Mutations in a minibinder designed against Cmr5

The target was the bacterial CRISPR type III-B/RAMP module-associated protein Cmr5.

Target sequence: MAEKAKHIEQERAEWALKTIRTLKETKDANKKELLSHIRKLPSHIQSSGLAQTLLFYDGKQKRLATELARHLDLLKGNQGNTADAVKELVKSAENVRRKTRDALSAAQWLKRFAEVELEAGDQKQQGAD

Starting binder sequence: DDDEDEDEEDEEEDREEERMLRRQLIQLMMAIKKLMRKSKNEKARKAYAELFSIVLKLLREAQ

A model of the two together, with the target as the first chain:
């Protein structure tokens, strides 16, 4: 019982860390802006819902929005955009509820790792990974 | 009643979740309309209009 929940959370954490590091390594990334948006992501999902959050973040942090959508199986492979993800999301009320719960959990891991990875000013720590 | 009030709170939480979903769908429709007004791309406006219709249908079906 606890082992299944632990496995799911481990997969979310692994995905979140990989995603943060990918976003961190984007050459033109504004790391302070990225951190600020990720810090707000869980509360934005909780207050506005996943669909509106994806549309909002498409204009602010497009790669983050599409990576989250892909994690939630709202995009097929590397194709599609945020509007496609929202269309898939809203196909049923149950899908919206389930995917929003999953997104909130994933966003909390993203926030945890963003606060570790993006606040750190030590470039040597970044290079050692 | 000496039974756990948690079962009644769980049912109330489910009803609150349903009301939250409907509120969020309405807010989503308003956000899509805003995106349509701001979009200068006709293809994007058409895509947002289609999305608006899908969300409206979902909202009506969730009644």
């Amino acid at each position: 019982m606890a082992e299944k929940a632990k496995h799911i959370e481990q997969e979310r954490a692994e995905w979140a860390l990989k995603t943060i590091r990918t976003l961190k390594e984007t050459k033109d990334a504004n790391k302070k802006e990225l951190l600020s948006h990720i810090r707000k992501l869980p509360s934005h999902i909780q207050s506005s819902g996943l669909a509106q959050t994806l549309l909002f973040y498409d204009g602010k942090q497009k790669r983050l929005a599409t990576e989250l959508a892909r994690h939630l199986d709202l995009l097929k492979g590397n194709q599609g955009n945020t509007a496609d993800a929202v269309k898939e999301l809203v196909k049923s009320a149950e899908n919206v509820r389930r995917k929003t719960r999953d997104a909130l959990s994933a966003a909390q891991w993203l926030k945890r790792f963003a606060e570790v990875e993006l606040e750190a000013g030590d470039q040597k720590q970044q290079g050692a990974d | 009643d000496d039974d756990e009030d948690e079962d009644e709170e769980d049912e109330e939480e489910d009803r609150e979740e349903e009301r939250m979903l409907r509120r969020q769908l309405i807010q989503l429709m308003m956000a899509i309309k805003k995106l349509m007004r701001k979009s200068k791309n006709e293809k994007a406006r058409k895509a947002y209009a289609e999305l608006f219709s899908i969300v409206l249908k979902l909202l009506r079906e969730a009644q």

All structures and effects on binding described here were computed by a predictive model, and none was measured in the laboratory.

The first mutant carried A47->D in the binder's second helix, where the alanine had made no lasting contact with the target. It was predicted to bind more tightly than the starting design and became the best design so far. The aspartate just reached target N81 and K87. A small carboxylate plausibly suited these neighbours, an amide able to donate a hydrogen bond and a positively charged lysine, although both contacts were light.

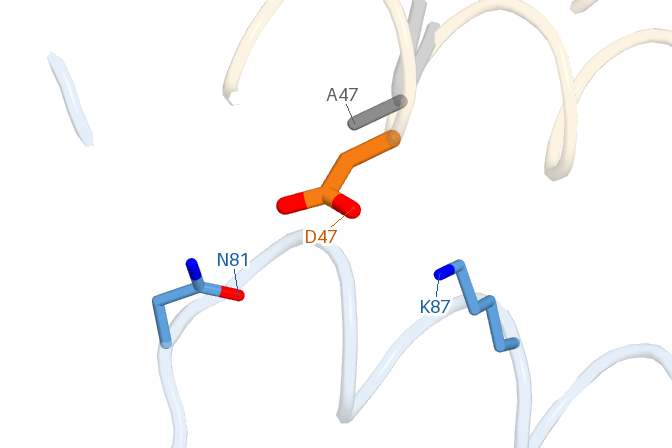
Binder mutation A47->D is shown with the old side chain in gray, the new one in orange, and target N81 and K87 in blue. Here and below, any dashes link polar atoms that lie close in one sampled model; a bond that most other predictions lack is treated as absent in the text.

One turn along the same helix, L51->A shortened a leucine that had rested against target V86 and K87. The predicted effect was negative, and the mutant was set aside. Alanine only grazed those two residues. Elsewhere, binder Y48 met target A83 and binder I54 met target V90, while binder D47 came close to the like charge of target D84. In this background, the new packing probably failed to offset the lost leucine surface and the approach of two acids.

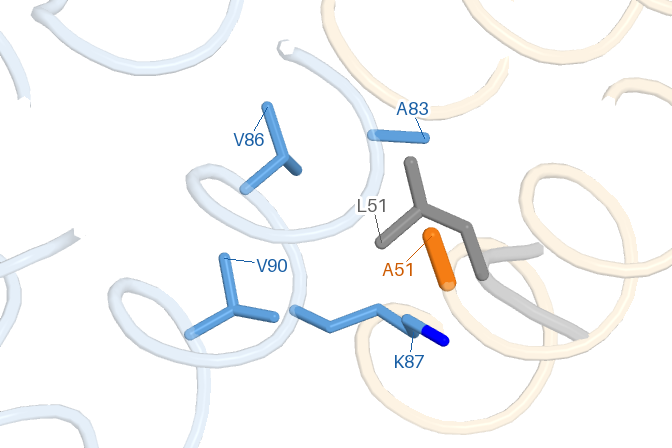
Binder mutation L51->A is shown with target A83, V86, K87 and V90.

Near the binder's C terminus, A62->V replaced an alanine that had no regular partner on the target. Binding was predicted to be tighter, so the valine joined D47 in the best design so far. V62 brushed target A93. Its larger side chain may have extended the nonpolar surface at the end of the second helix, though so light a contact offered only a partial explanation.

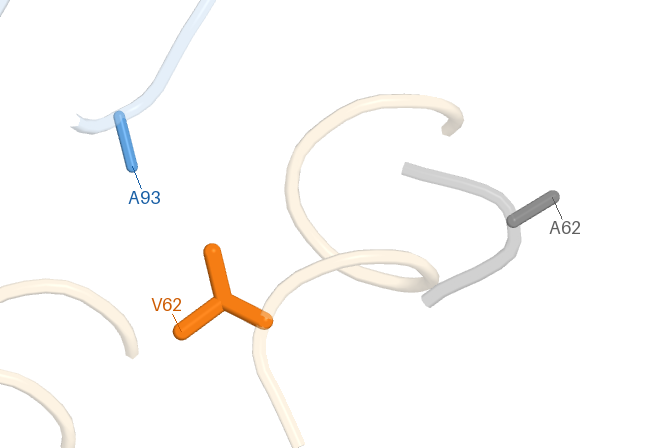
Binder mutation A62->V is shown beside target A93, with the old binder laid onto the new pose.

The mutation E9->D shortened an acidic side chain early in the binder's first helix, where the glutamate had not engaged the target. Predicted binding was essentially unchanged, and E9 was retained. The aspartate also stayed clear of the target, and preserving the charge at such a site presumably left the interface undisturbed.

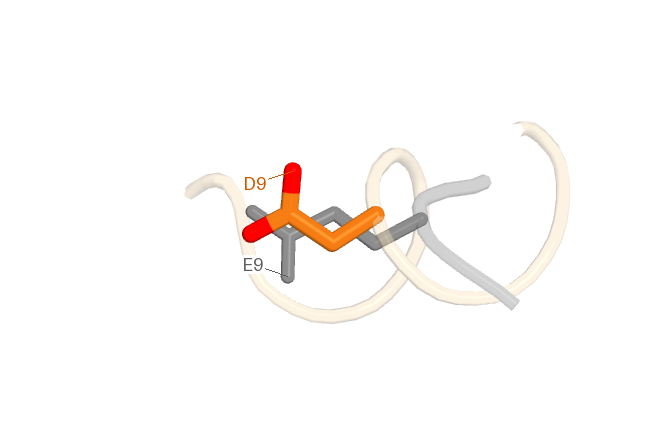
Binder mutation E9->D is shown with the old binder laid onto the new pose and no target residue close enough to draw.

The next mutant combined E17->I, I32->V, L35->F and V62->A. Binder L35 had lain against target L55, while binder E17, I32 and V62 had made glancing contacts with target R97, L55 and A93, respectively. This mutant was predicted to bind much more weakly and was discarded. I17, V32 and F35 kept their predecessors' partners, A62 lost the touch on target A93, and binder D47 gained contact with target A83. Undoing the favourable valine probably contributed, but these modest contact changes did not explain so large a decline.

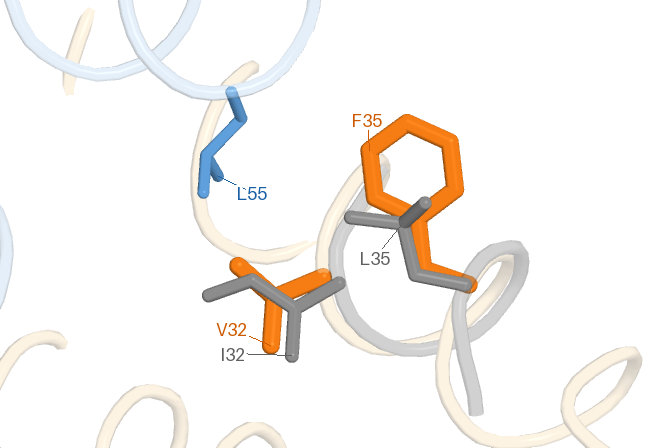
Binder mutations L35->F and I32->V are shown with target L55.

In the first helix, Q24->I put a branched hydrocarbon in place of a glutamine that had leaned on target S48. The predicted effect was neutral, and the mutation was not adopted. Isoleucine sat against target G49 instead, and contacts appeared between binder A31 and target Q52 and between binder V55 and target V90. One packing arrangement seemed to have been traded for another of similar value.

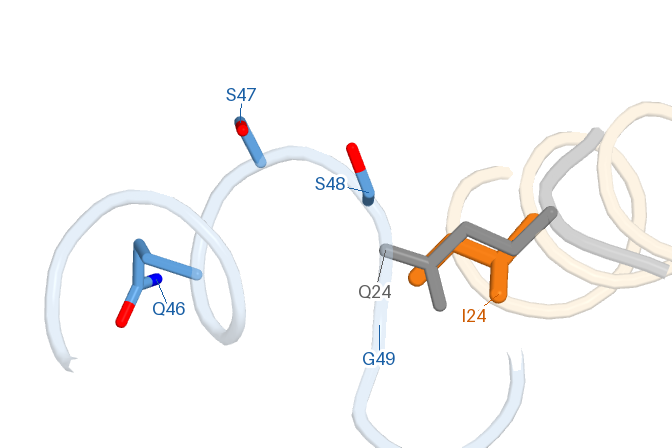
Binder mutation Q24->I is shown with target Q46, S47, S48 and G49.

M36->I, A49->K, L51->A and I54->A were then introduced together. Binder M36 and A49 had lacked stable target contacts, whereas L51 had packed against target V86 and K87, and I54 against K87. The predicted effect was positive, and all four mutations passed into the best design so far. I36 and K49 remained off the interface, A51 lightly touched target A83, V86 and K87, and A54 still lay against K87. Binder D47 gained a hydrogen bond to target N81, and binder V55 settled onto target V90. The two smaller side chains may have let the second helix seat differently. Since L51->A alone had been unfavourable, the accompanying mutations apparently offset or altered its effect, but none could be credited individually.

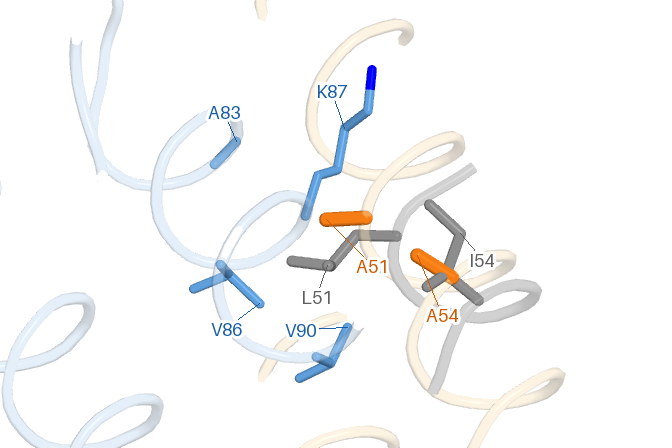
Binder mutations L51->A and I54->A are shown with target A83, V86, K87 and V90.

At the binder's N terminus, D1->S removed the charge from a loop residue that had no persistent target contact. The mutant was predicted to bind about as tightly as the best design so far, which was left as it was. Serine found no partner either, suggesting that this end of the chain mattered little to recognition.

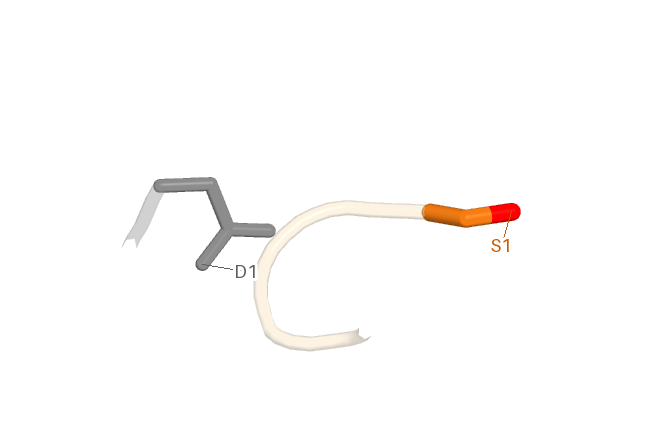
Binder mutation D1->S is shown with the old binder laid onto the new pose and no target residue within drawing range.

Another mutant brought together L21->F, Y48->Q, E50->W and A54->L. Binder L21 had contacted target A93, and Y48 had contacted target A83. Binder E50 and A54 had both rested on target K87, with E50 also forming a salt bridge to it. Much weaker binding was predicted, and the mutations were dropped. The binder could not be placed reliably, so its new contacts were unknown. Loss of the salt bridge and added bulk at three interface positions were plausible causes that could not be separated.

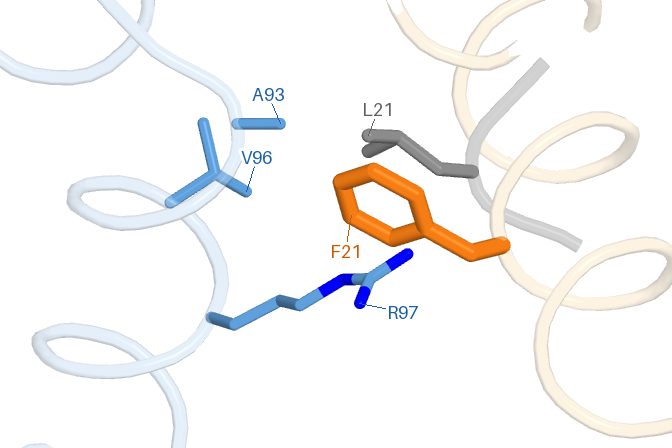
Binder mutation L21->F is shown with target A93, V96 and R97.

The single mutation D47->Y replaced the aspartate that had hydrogen-bonded to target N81 while lying near the negative charge of target D84. The mutant was predicted to bind more weakly, so D47 stayed. Tyrosine lay against N81 without the hydrogen bond. Binder A31 gained contact with target Q52, and binder E50 now approached the like charge of D84. The aspartate's polar interaction was apparently worth more than aromatic packing, even with an acidic neighbour.

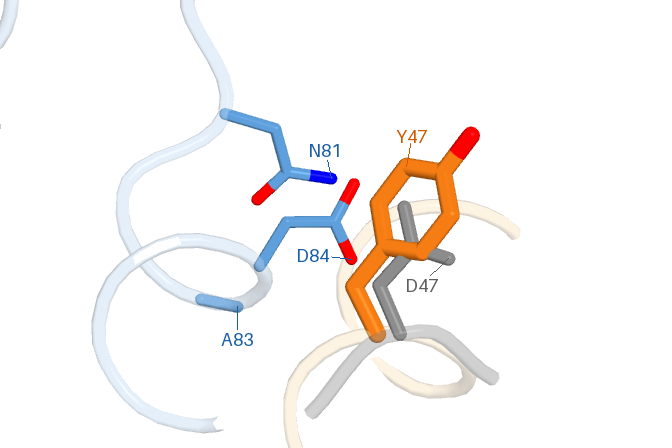
Binder mutation D47->Y is shown with target N81, A83 and D84.

E17->A, L21->R, L35->V and A51->G were tested as a group. Binder L21 and L35 had sat against target A93 and L55, respectively, while E17 had skimmed target R97 and A51 had skimmed target A83, V86 and K87. The predicted effect was strongly negative, and none was kept. No dependable binding pose emerged. Arginine may have been ill suited to a nonpolar site near the positive R97, valine offered less surface than leucine, and glycine tends to destabilize helices, so several mutations could have shared the cost.

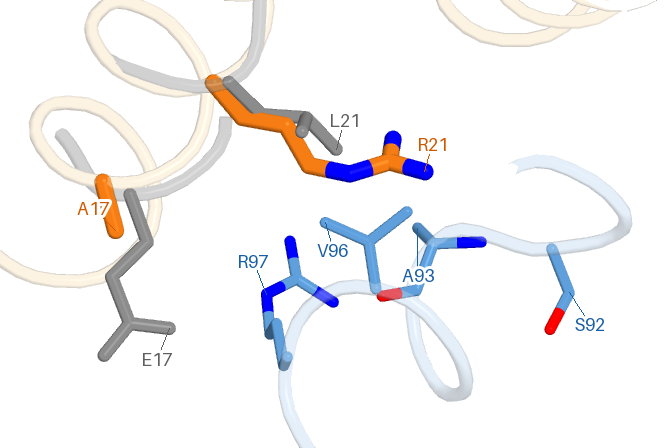
Binder mutations L21->R and E17->A are shown with target S92, A93, V96 and R97, with the mutant laid onto the earlier design's pose.

The following mutant carried L21->F, L28->Y, Y48->W and E50->N. Binder L21 had touched target A93, L28 had covered target A51 and Q52, Y48 had met target A83, and E50 had made both packing contact and a salt bridge with target K87. Binding was predicted to be weaker, and the best design so far stood. The aromatic replacements kept the old partners, with F21 also reaching target V96 and W48 spreading onto target L55, T82 and V86. N50, however, retained only a faint contact with K87. The broader packing may not have repaid the lost charge pair, or the larger rings may have fitted poorly.

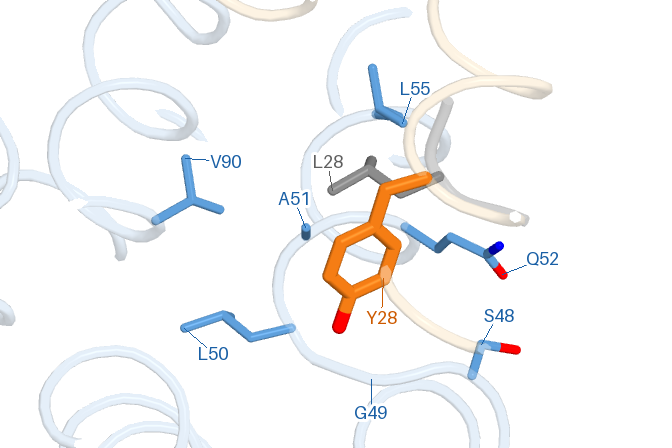
Binder mutation L28->Y is shown with target S48, G49, L50, A51, Q52, L55 and V90.

In the acidic opening stretch of the binder's first helix, D7->S changed a residue with no sustained target contact. No appreciable change in binding was predicted, and the aspartate was left in place. Serine was likewise out of reach of the target, so this single charge appeared dispensable.

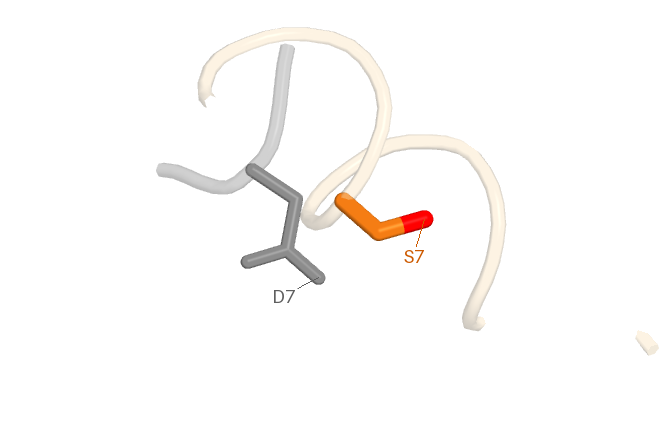
Binder mutation D7->S is shown with no target residue near enough to be drawn.

Q27->N shortened a binder amide that had only brushed target Q52. Predicted binding stayed about the same, and the mutation was not carried forward. Asparagine preserved the light contact, while binder L21 gained packing with target V96 and binder A31 with Q52. Position 27 probably lay too near the edge of the interface for the length of its amide to matter.

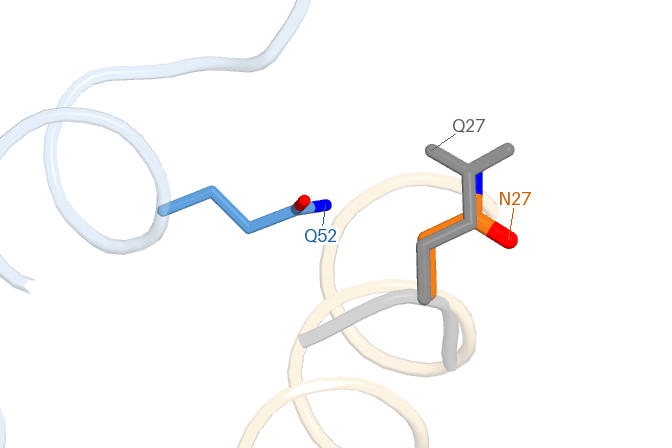
Binder mutation Q27->N is shown with target Q52.

Q24->V altered a glutamine that, in the best design so far, had made only marginal contacts with target S48, G49 and Q52. The predicted effect was negligible, and glutamine was retained. Valine kept just the light touch on Q52, and binder A31 came to rest against that same residue. Together with the earlier isoleucine mutant, this suggested that position 24 tolerated branched nonpolar side chains without benefiting from them.

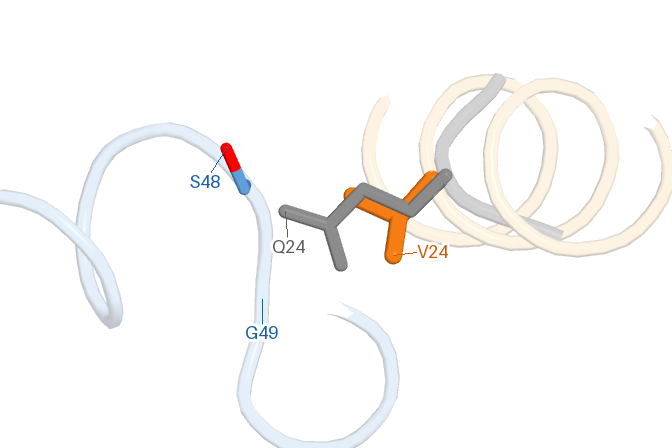
Binder mutation Q24->V is shown with target S48 and G49.

Q27->K, D47->Y, A51->D and A54->S made up the next mutant. Binder Q27 had grazed target Q52, and D47 had hydrogen-bonded to target N81 near D84. Binder A51 had lightly met target A83, V86 and K87, and A54 had lain against K87. The mutant was predicted to bind far more weakly and was rejected. K27 lost contact with the target, Y47 rested on N81 and A83, and S54 only skimmed target K87 and V90. D51 pressed against A83 and V86 and formed a hydrogen bond to the K87 backbone, while binder E50 lost its packing with K87. D47->Y had already been unfavourable alone, and placing a carboxylate against nonpolar residues probably added a desolvation cost that the new hydrogen bond did not recover.

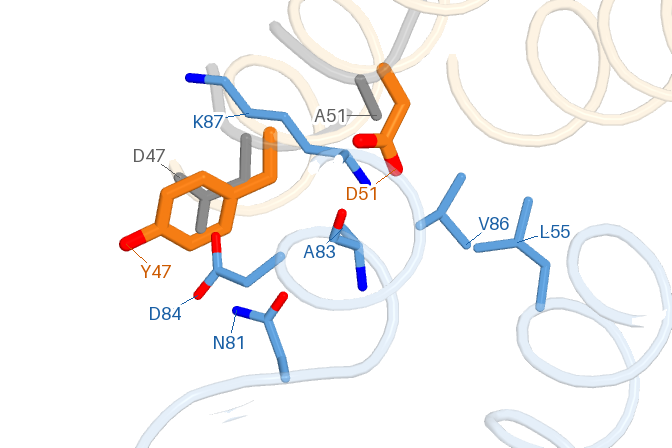
Binder mutations A51->D and D47->Y are shown with target L55, N81, A83, D84, V86 and K87.

A31->T enlarged a first-helix alanine that had no consistent target contact in the best design so far. The two designs were predicted to bind about equally, and alanine was kept. Threonine both packed against target Q52 and hydrogen-bonded to it, but binder E50 lost its packing with target K87. The gain and loss may have cancelled, and a hydrogen bond that merely replaces one to water often adds little.

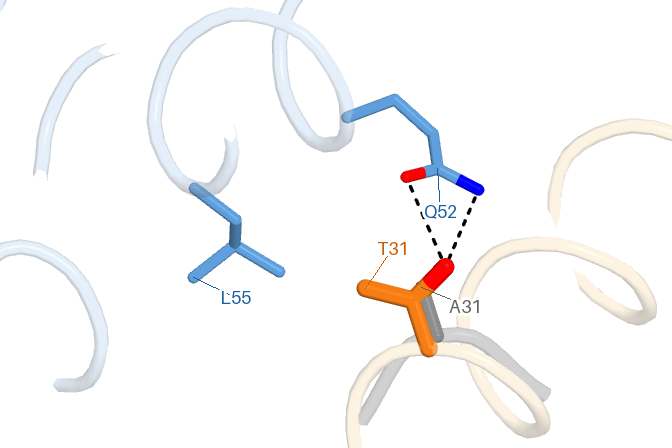
Binder mutation A31->T is shown with target Q52 and L55.

A further mutant contained E18->W, L21->Y, Q24->N and D47->W. Binder E18 had had no steady partner, L21 had rested on target A93, Q24 had brushed target S48, G49 and Q52, and D47 had held its hydrogen bond to target N81 near D84. The predicted effect was large and negative, so the mutant was not retained. Its pose was too uncertain for contacts to be assigned. Exchanging D47 for an aromatic residue probably hurt, as it had with tyrosine, and the larger, more polar side chain at position 21 may have added to the loss.

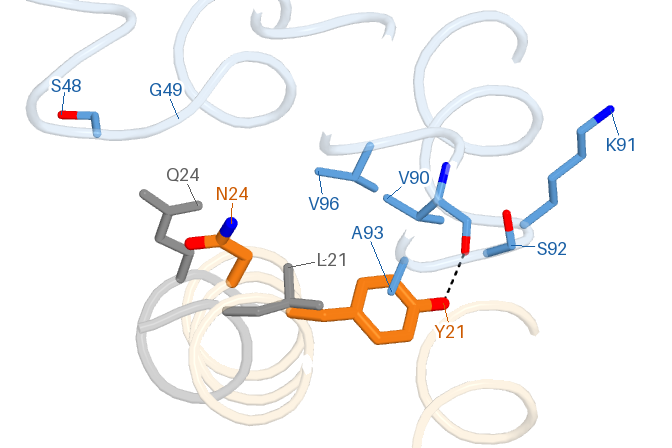
Binder mutations L21->Y and Q24->N are shown with target S48, G49, V90, K91, S92, A93 and V96.

L21->R, D47->T, V55->L and L58->K were also made in combination. Binder L21 had contacted target A93, D47 had hydrogen-bonded to target N81, V55 had sat on target V90, and L58 had spanned target V90, S92 and A93. Binding was predicted to be far weaker, and the mutations were discarded. No trustworthy arrangement of the complex was obtained. Two positive charges had replaced leucines facing the same largely nonpolar patch, which was a likely cause, although the mutations at positions 47 and 55 could also have contributed.

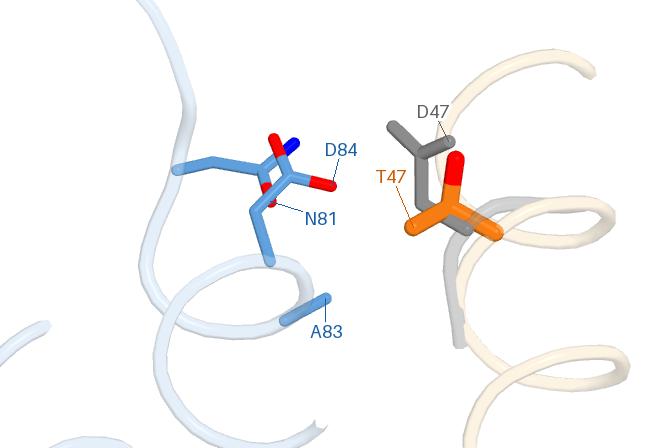
Binder mutation D47->T is shown with target N81, A83 and D84, with the mutant laid onto the earlier design's pose.

The best design overall carried M36->I, A47->D, A49->K, L51->A, I54->A and A62->V. It was predicted to bind much more tightly than the starting design, and its interface was modelled with confidence.

Final binder sequence: DDDEDEDEEDEEEDREEERMLRRQLIQLMMAIKKLIRKSKNEKARKDYKEAFSAVLKLLREVQ

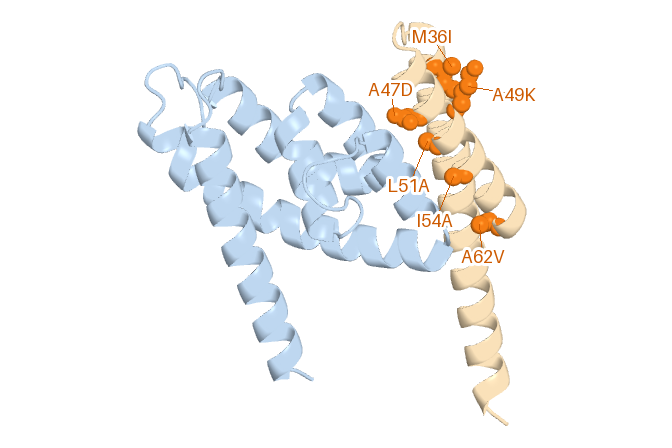
The whole final complex is shown with the target in pale blue, the binder in pale orange, and the side chains that differ from the start as orange spheres.

Taken together, the predictions favoured a binder with a mostly nonpolar face and specific polar contacts beside it. On the first helix, binder L21 met target A93, L28 met target A51 and Q52, and I32 and L35 met target L55. On the second, binder Y48 met target A83, V55 met target V90, and L58 covered target V90, S92 and A93. Apart from Y48, these side chains were aliphatic and of moderate size. They were changed only in combinations, so their individual requirements remained inferences. Valine was also preferred to alanine at binder position 62, near target A93.

The clearest polar preference was for aspartate at binder position 47, which hydrogen-bonded to target N81 and was favoured over both alanine and tyrosine. Glutamate at position 50 supplied a salt bridge to target K87, and both mutants that replaced it were predicted to bind more weakly, though each carried other mutations. Alanines at binder positions 51 and 54 were favoured as part of a set with I36 and K49, whereas shortening position 51 alone was not.

The predictions disfavoured combinations that put charges at the nonpolar binder positions 21, 51 or 58, or that introduced several large aromatic residues at once. The single mutations tried at positions 1, 7, 9, 24, 27 and 31 made little difference, and added contacts were not in themselves a sign of tighter predicted binding.